Client: The target is the ATP synthase F1 complex delta/epsilon subunit N-terminal domain-containing protein from unclassified Candidatus Margulisiibacteriota.

Target sequence: MSQKLQCKIWSLKEKLFEGEIDSITYPNIDLGPTTILKDHIATVGLIKKGKLKYQANDELQSLEVSKGIIHVEKNQVVVLLMPS

Starting antibody Fv: VH: DVQLQESGPSLVKPSQTLSLTCSVTGDSVTSKSWSWIRKFPGNRLEYMGYVTRSGRTYYNPSLKSRISITRDTSKNQYYLDLNSVTTEDTATYYCANNNGDYWGQGTLVTVSA VL: DIVLTQSPATLSVTPGNSVSLSCRASQSMSSNLHWYQQKSHESPRLLIKYISERVSGIPSRFSGSGSGTDFTLSINSVETEDFGMYFCQQSRVNKKTFGGGTKLEIK

The two are predicted to dock like this:
Amino acid sequence: MSQKLQCKIWSLKEKLFEGEIDSITYPNIDLGPTTILKDHIATVGLIKKGKLKYQANDELQSLEVSKGIIHVEKNQVVVLLMPS
Amino acid sequence: DVQLQESGPSLVKPSQTLSLTCSVTGDSVTSKSWSWIRKFPGNRLEYMGYVTRSGRTYYNPSLKSRISITRDTSKNQYYLDLNSVTTEDTATYYCANNNGDYWGQGTLVTVSA
Amino acid sequence: DIVLTQSPATLSVTPGNSVSLSCRASQSMSSNLHWYQQKSHESPRLLIKYISERVSGIPSRFSGSGSGTDFTLSINSVETEDFGMYFCQQSRVNKKTFGGGTKLEIK
Repeated sequence: MSQKLQCKIWSLKEKLFEGEIDSITYPNIDLGPTTILKDHIATVGLIKKGKLKYQANDELQSLEVSKGIIHVEKNQVVVLLMPS
Repeated sequence: DVQLQESGPSLVKPSQTLSLTCSVTGDSVTSKSWSWIRKFPGNRLEYMGYVTRSGRTYYNPSLKSRISITRDTSKNQYYLDLNSVTTEDTATYYCANNNGDYWGQGTLVTVSA
Repeated sequence: DIVLTQSPATLSVTPGNSVSLSCRASQSMSSNLHWYQQKSHESPRLLIKYISERVSGIPSRFSGSGSGTDFTLSINSVETEDFGMYFCQQSRVNKKTFGGGTKLEIK
């Protein structure tokens, strides 16, 4: 098995999620819903208001977000969420 | 096609460790996240914890100092160890995959002196 | 902890009639609210996931609805095999919790 996609989702106050994920779909400001899978090339995305969805531990999670950024590199996903 | 079966003692004395095995057939123990759930007398269900596909664990905080969930990939099994049991740990114990698609038949464990 | 309160505790119904089972959450939920059935001497069976998604093989008389803190499992035209316990369960946070259950019994 190659490396698994690792994810951290933070807000100003706390860590909202940290762990292994299979996928994450974010509302990209320019592209709309954009999905990151294992072995995705390095990217930075701007998150607009919408739903952030991620598959973790065989379950789908859905989080309402207002804005933020996502950074993907070497199977590491970091989401930083800003207040509306 | 995926089947789960719990095994272990039906009677455990207070202060001992309750140890249960879940045997997985039809899938690899490393292909899913696997959990333990128990049902107390009176139909109350409690989620105890899980082990992920990569082997990381999560434990219900009410049990965290007493619970251990491990697995053995060569035997295709995962395990529950619950330390320092009391009569309040008497329950039917189930293994299941984490999203709840597959469940074992359950095993009643009585904690009694 | 997210507390799930199910009501009523017991619901008596004549086969053929329809019922609704309530689950109320102590916090607003996203979509991570699920429903299980457990008949006597059987393991729990997942019926509805993510509020309203019926699991494959579950009869269409079962449906789920709700949002926020209030969720409902509906059974249209109850059949004799439907009697048993029904639990809601949340997976919004890592510490998953179950409701206290509703017993569906013959009137």

Consultant: Every structure and outcome here is a computed prediction, not a measurement.

Client: Numbering each chain sequentially, the first mutant is light Ser31→Ala, in CDR-L1. Is its effect on affinity positive, negative or null?

Consultant: The starting design has no reliable pose, so Ser31 has no known partner. The predicted effect is negative. The mutant has no reliable pose either, so contacts cannot explain the decline. The start remains the working design.

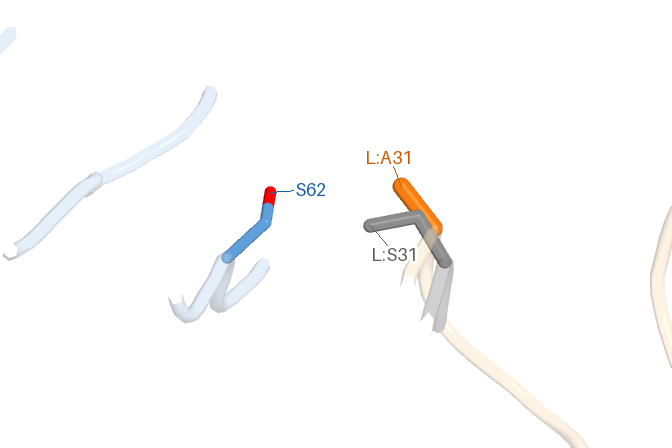
Light Ser31→Ala near target Ser62, with old side chains gray, new ones orange and target residues blue. Here and below, any dashes link polar atoms that lie close in one sampled model; a bond that most other predictions lack is treated as absent in the text.

Client: What does light Ser31→Pro + Asn32→Ser do to binding? Neither old residue has a known partner.

Consultant: It weakens predicted binding. Again there is no dependable pose to interpret, and we keep the start.

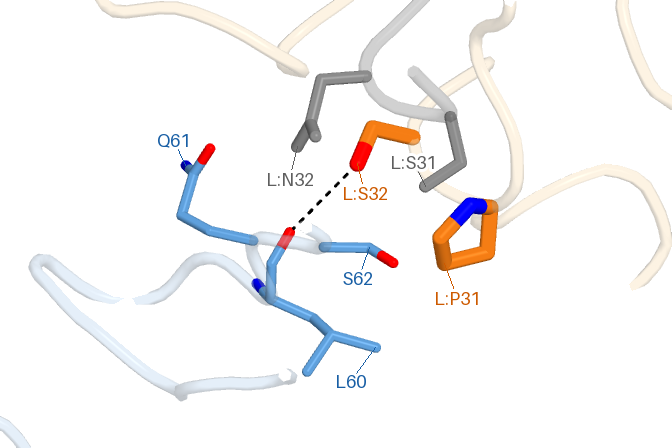
Light Ser31→Pro + Asn32→Ser near target Leu60, Gln61 and Ser62.

Client: If we introduce light Met29→Val + Ser31→Ala + Asn94→Gly, still with no contacts to go on, should we expect improvement?

Consultant: Yes, a large improvement is expected, and this becomes the working design. A pose emerges in which Ala31 rests against target Ser62, their backbones hydrogen-bonded. Val29 and Gly94 make no lasting contact. Since Ala31 alone fares worse, one or both of them seem necessary, perhaps to shape CDR-L1 and CDR-L3 against the target strand.

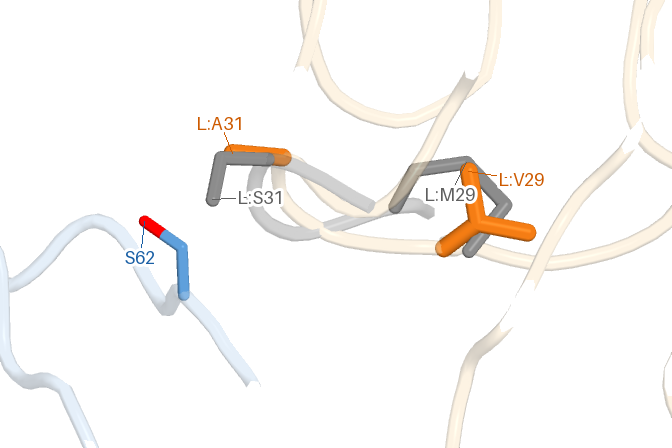
Light Met29→Val and Ser31→Ala, with the two binders overlaid near target Ser62.

Client: Heavy Ser33, in CDR-H1, hydrogen-bonds to target Asp58. Is the effect of Ser33→Ala positive, negative or null?

Consultant: Positive, by prediction, so we adopt it. Alanine gives up the hydrogen bond and simply sits against Asp58. An exposed loop aspartate can bond to water instead, so a close fit may matter more than the hydroxyl.

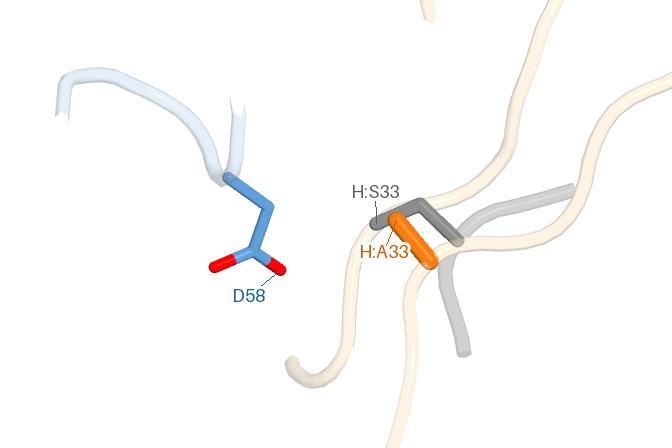
Heavy Ser33→Ala beside target Asp58.

Client: What does light Glu53→Tyr + Lys96→Arg do? Glu53, in CDR-L2, forms a salt bridge with target Lys53, and Lys96, in CDR-L3, forms one with target Glu59.

Consultant: It greatly weakens predicted binding, and no trustworthy pose remains. Arginine keeps its charge while tyrosine removes one, which makes Tyr53 the likelier cause, though the two are not separated. Both are dropped.

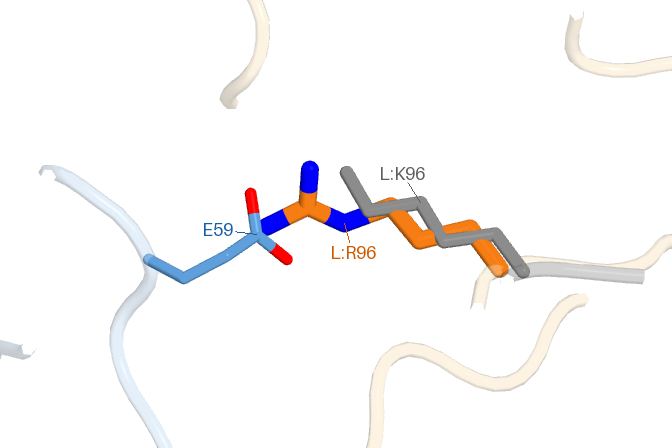
Light Lys96→Arg, overlaid on the earlier pose beside target Glu59.

Client: Should we expect improvement from light Ser52→Asp + Val93→Gly? Ser52 only grazes target Lys51. Val93 lies against target Gln61 and bonds to it through its own backbone.

Consultant: Yes, improvement is expected, and both changes join the working design. Asp52 forms a salt bridge with target Lys51, which light Glu53 now reaches too. Gly93 keeps the backbone bond, although light Asn32 loses its hydrogen bond to Gln61 in this model. Acids facing the target's lysines plausibly help, but glycine may share the credit.

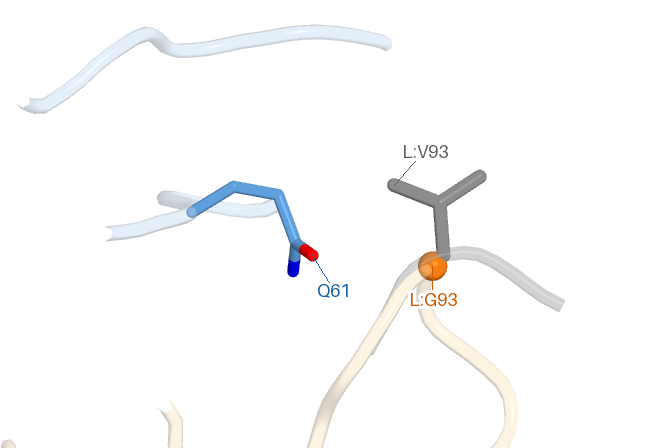
Light Val93→Gly beside target Gln61.

Client: Light Asp52 now pairs with target Lys51, and light Glu53 with target Lys51 and Lys53. Is the effect of Asp52→Lys + Glu53→Tyr positive, negative or null?

Consultant: Strongly negative in the prediction. Neither new residue holds a contact, and the pose shifts, rearranging heavy-chain contacts around target Asn57 and Asp58. Removing both acids and bringing a positive charge toward the lysines probably undoes this anchor. We keep the acids.

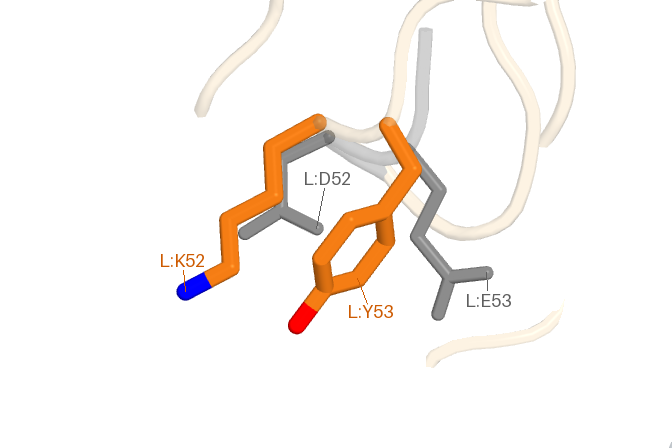
Light Asp52→Lys + Glu53→Tyr, with the two binders overlaid and no target residue near enough to draw.

Client: What does heavy Tyr58→Phe + light Ser30→Tyr do? Tyr58, in CDR-H2, touches and hydrogen-bonds to target Asn57, while Ser30 touches target Leu63.

Consultant: It strengthens predicted binding, and we carry both forward. Phe58 stays against Asn57 without the hydrogen bond. Tyr30 reaches target Leu16 as well as Leu63. Covering two leucines with an aromatic ring is a likely gain, though neither change is assessed alone.

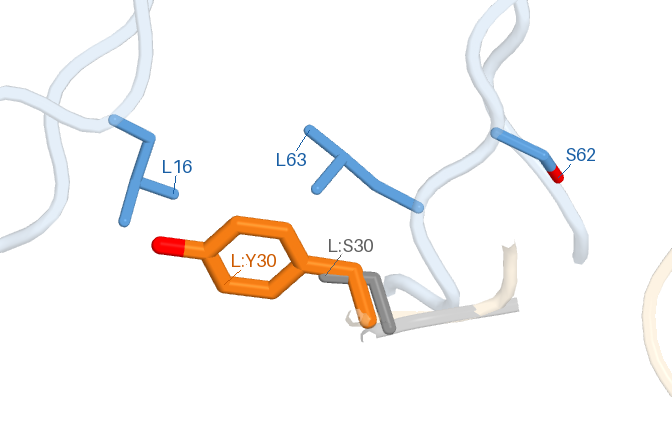
Light Ser30→Tyr among target Leu16, Ser62 and Leu63.

Client: Would light Tyr50→Ala + Ser91→Gln improve the binder? Tyr50 lies across target Leu60 and Ser62 and bonds to the Leu60 backbone. Its own backbone bonds to target Lys51, as Ser91's does to target Gln61.

Consultant: No, expect a decline, so the working design stands. Ala50 keeps the backbone bond and touches Lys51, but loses the ring's contacts. Gln91 keeps its bond to Gln61 and adds one to the Leu60 backbone. That apparently cannot make up for the missing aromatic surface.

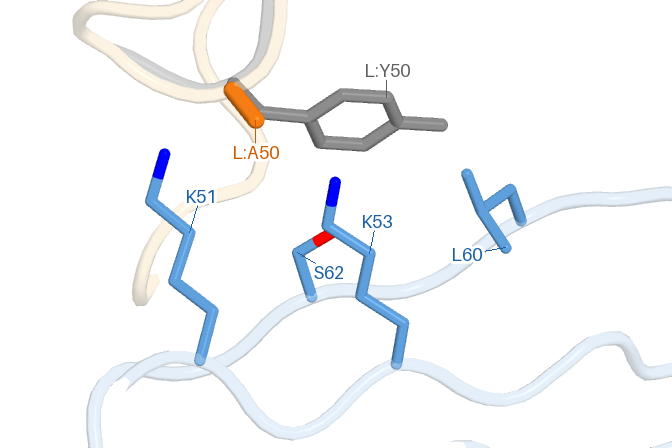
Light Tyr50→Ala near target Lys51, Lys53, Leu60 and Ser62.

Client: And light Ser91→Arg alone, at that backbone bond to target Gln61: positive, negative or null?

Consultant: Null, as modelled. Arginine keeps the bond and adds no contact. The position seems to work through its main chain, with room for a long side chain. Ser91 stays.

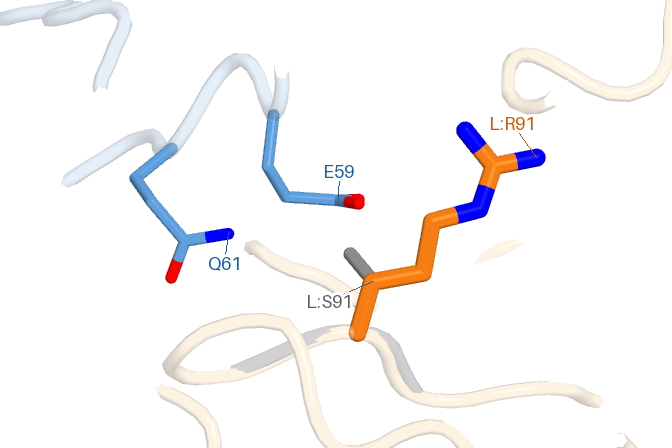
Light Ser91→Arg near target Glu59 and Gln61.

Client: What does heavy Ala33→His + light Ser91→Thr + light Gly93→Ser do? Ala33 rests on target Asp58, and both light residues use their backbones to bond to target Gln61.

Consultant: It sharply weakens predicted binding, and we keep none of it. Both backbone bonds survive, and new hydrogen bonds join His33 to the Asp58 backbone, Ser93 to Gln61, and heavy Tyr50 to target Glu59. However, heavy Arg53 loses all its contacts with Asp58, including a salt bridge. Histidine may crowd it out, though the light changes could also contribute.

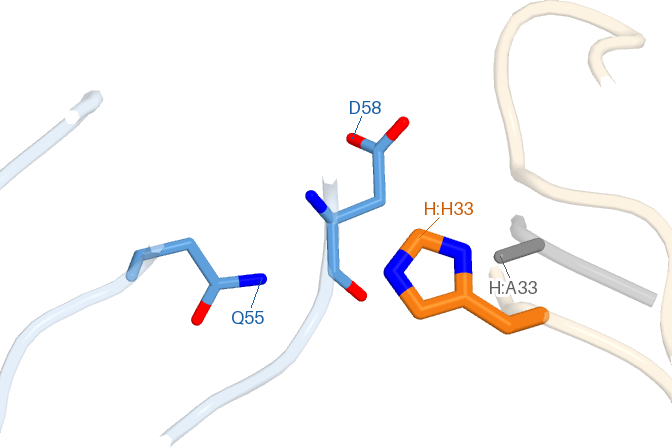
Heavy Ala33→His near target Gln55 and Asp58.

Client: If we introduce light Ser91→Asp + Gly93→Ser at those same backbone bonds to target Gln61, should we expect improvement?

Consultant: No, expect a steep decline, with no credible pose. Aspartate may be repelled by nearby target Glu59. Ser93 also appears in the previous mutant, so the loop may prefer glycine there. The causes cannot be separated, and both changes are discarded.

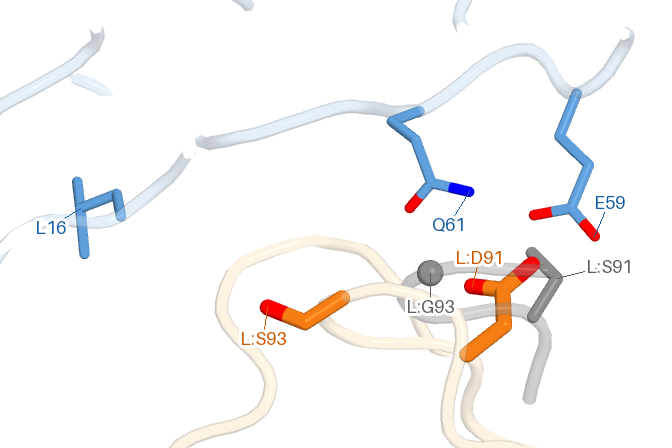
Light Ser91→Asp + Gly93→Ser near target Leu16, Glu59 and Gln61.

Client: Is the effect of light Tyr30→Arg + Asn32→Tyr positive, negative or null? Tyr30 covers target Leu16 and Leu63. In the working design, Asn32 touches target Gln61 and hydrogen-bonds both to it and to the Ser62 backbone.

Consultant: The prediction is strongly negative, and the pose becomes uncertain. Arginine is probably a poorer cover for the leucines, and tyrosine may be too bulky to reproduce asparagine's close bonds. We retain Tyr30 and Asn32.

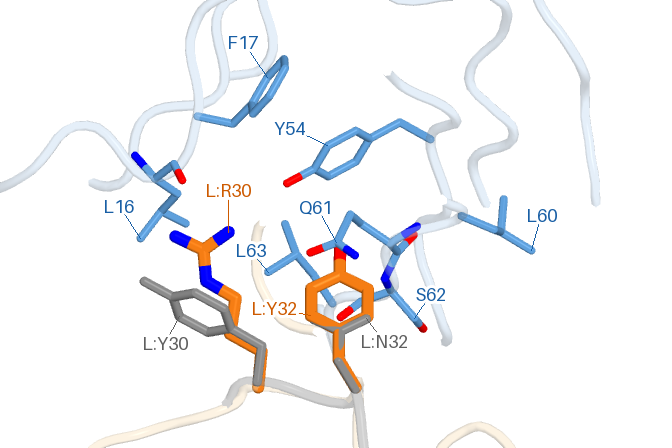
Light Tyr30→Arg + Asn32→Tyr, overlaid on the earlier pose near target Leu16, Gln61, Ser62 and Leu63.

Client: Light Arg92 only brushes target Gln61. What does Arg92→Gly do to binding?

Consultant: It greatly weakens predicted binding, so Arg92 stays. Glycine is just as marginal a contact, but neighboring Gly93 loses its backbone bond to Gln61, while heavy Thr52 gains a contact with target Asn57. Three consecutive glycines may leave CDR-L3 too flexible. A residue can matter with hardly any direct contact.

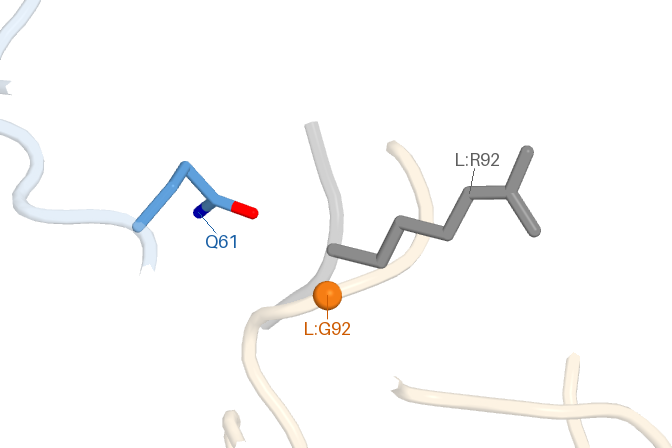
Light Arg92→Gly near target Gln61.

Client: Should we expect improvement from heavy Arg53→Tyr + heavy Phe58→Asp + light Asp52→Tyr? Arg53 forms salt bridges with target Asp22 and Asp58, also lying against Asp58 and bonding to it through its backbone. Phe58 rests on target Asn57, and Asp52 pairs with target Lys51.

Consultant: No, expect a large decline and no dependable pose. The changes remove charge partners on both chains and put an acid near the target's acidic loop. Any of these could be responsible, and none is kept.

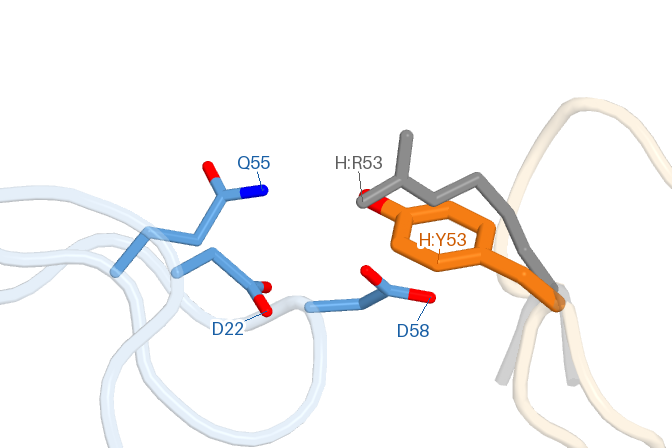
Heavy Arg53→Tyr, overlaid on the earlier pose near target Asp22, Gln55 and Asp58.

Client: Which design comes out best overall?

Consultant: The working design, with heavy Ser33→Ala + Tyr58→Phe and light Met29→Val + Ser30→Tyr + Ser31→Ala + Ser52→Asp + Val93→Gly + Asn94→Gly. It is predicted to bind far better than the start, with a confidently modelled interface.

Final sequence: VH: DVQLQESGPSLVKPSQTLSLTCSVTGDSVTSKAWSWIRKFPGNRLEYMGYVTRSGRTFYNPSLKSRISITRDTSKNQYYLDLNSVTTEDTATYYCANNNGDYWGQGTLVTVSA VL: DIVLTQSPATLSVTPGNSVSLSCRASQSVYANLHWYQQKSHESPRLLIKYIDERVSGIPSRFSGSGSGTDFTLSINSVETEDFGMYFCQQSRGGKKTFGGGTKLEIK

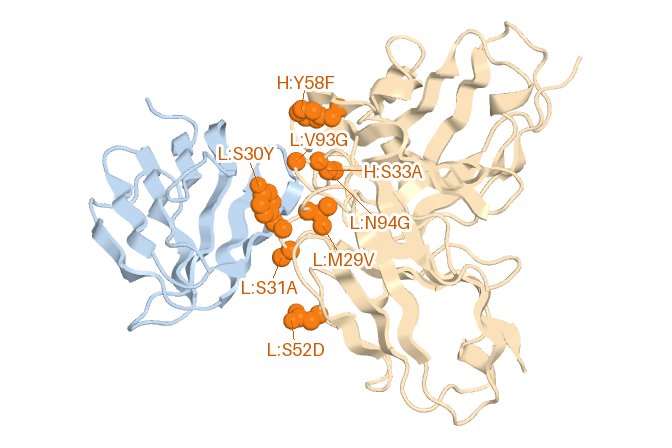
The final complex, with the target pale blue, the binder pale orange and changed side chains as orange spheres.

Client: So what does this target want from a binder?

Consultant: The predictions favor hydrogen bonds along its strand from Leu60 to Ser62, made by light Ala31, Asn32, Tyr50 and the backbones at 91 and 93. They favor aromatics at light 30, over target Leu16 and Leu63, and at light 50, over target Leu60 and Ser62.

They also favor matched charges: acids at light 52 and 53 for target Lys51 and Lys53, light Lys96 for target Glu59, and heavy Arg53 for target Asp22 and Asp58. On the target's Asn57–Asp58 loop, small heavy Ala33 and aromatic heavy Phe58 fit without their former hydroxyls.

They argue against removing those charges or rings, putting glycine at light 92 and, less certainly, adding bulk at heavy 33 or light 32, an acid at light 91 or serine at light 93. Most of these preferences come from combined changes, so individual roles remain inferences.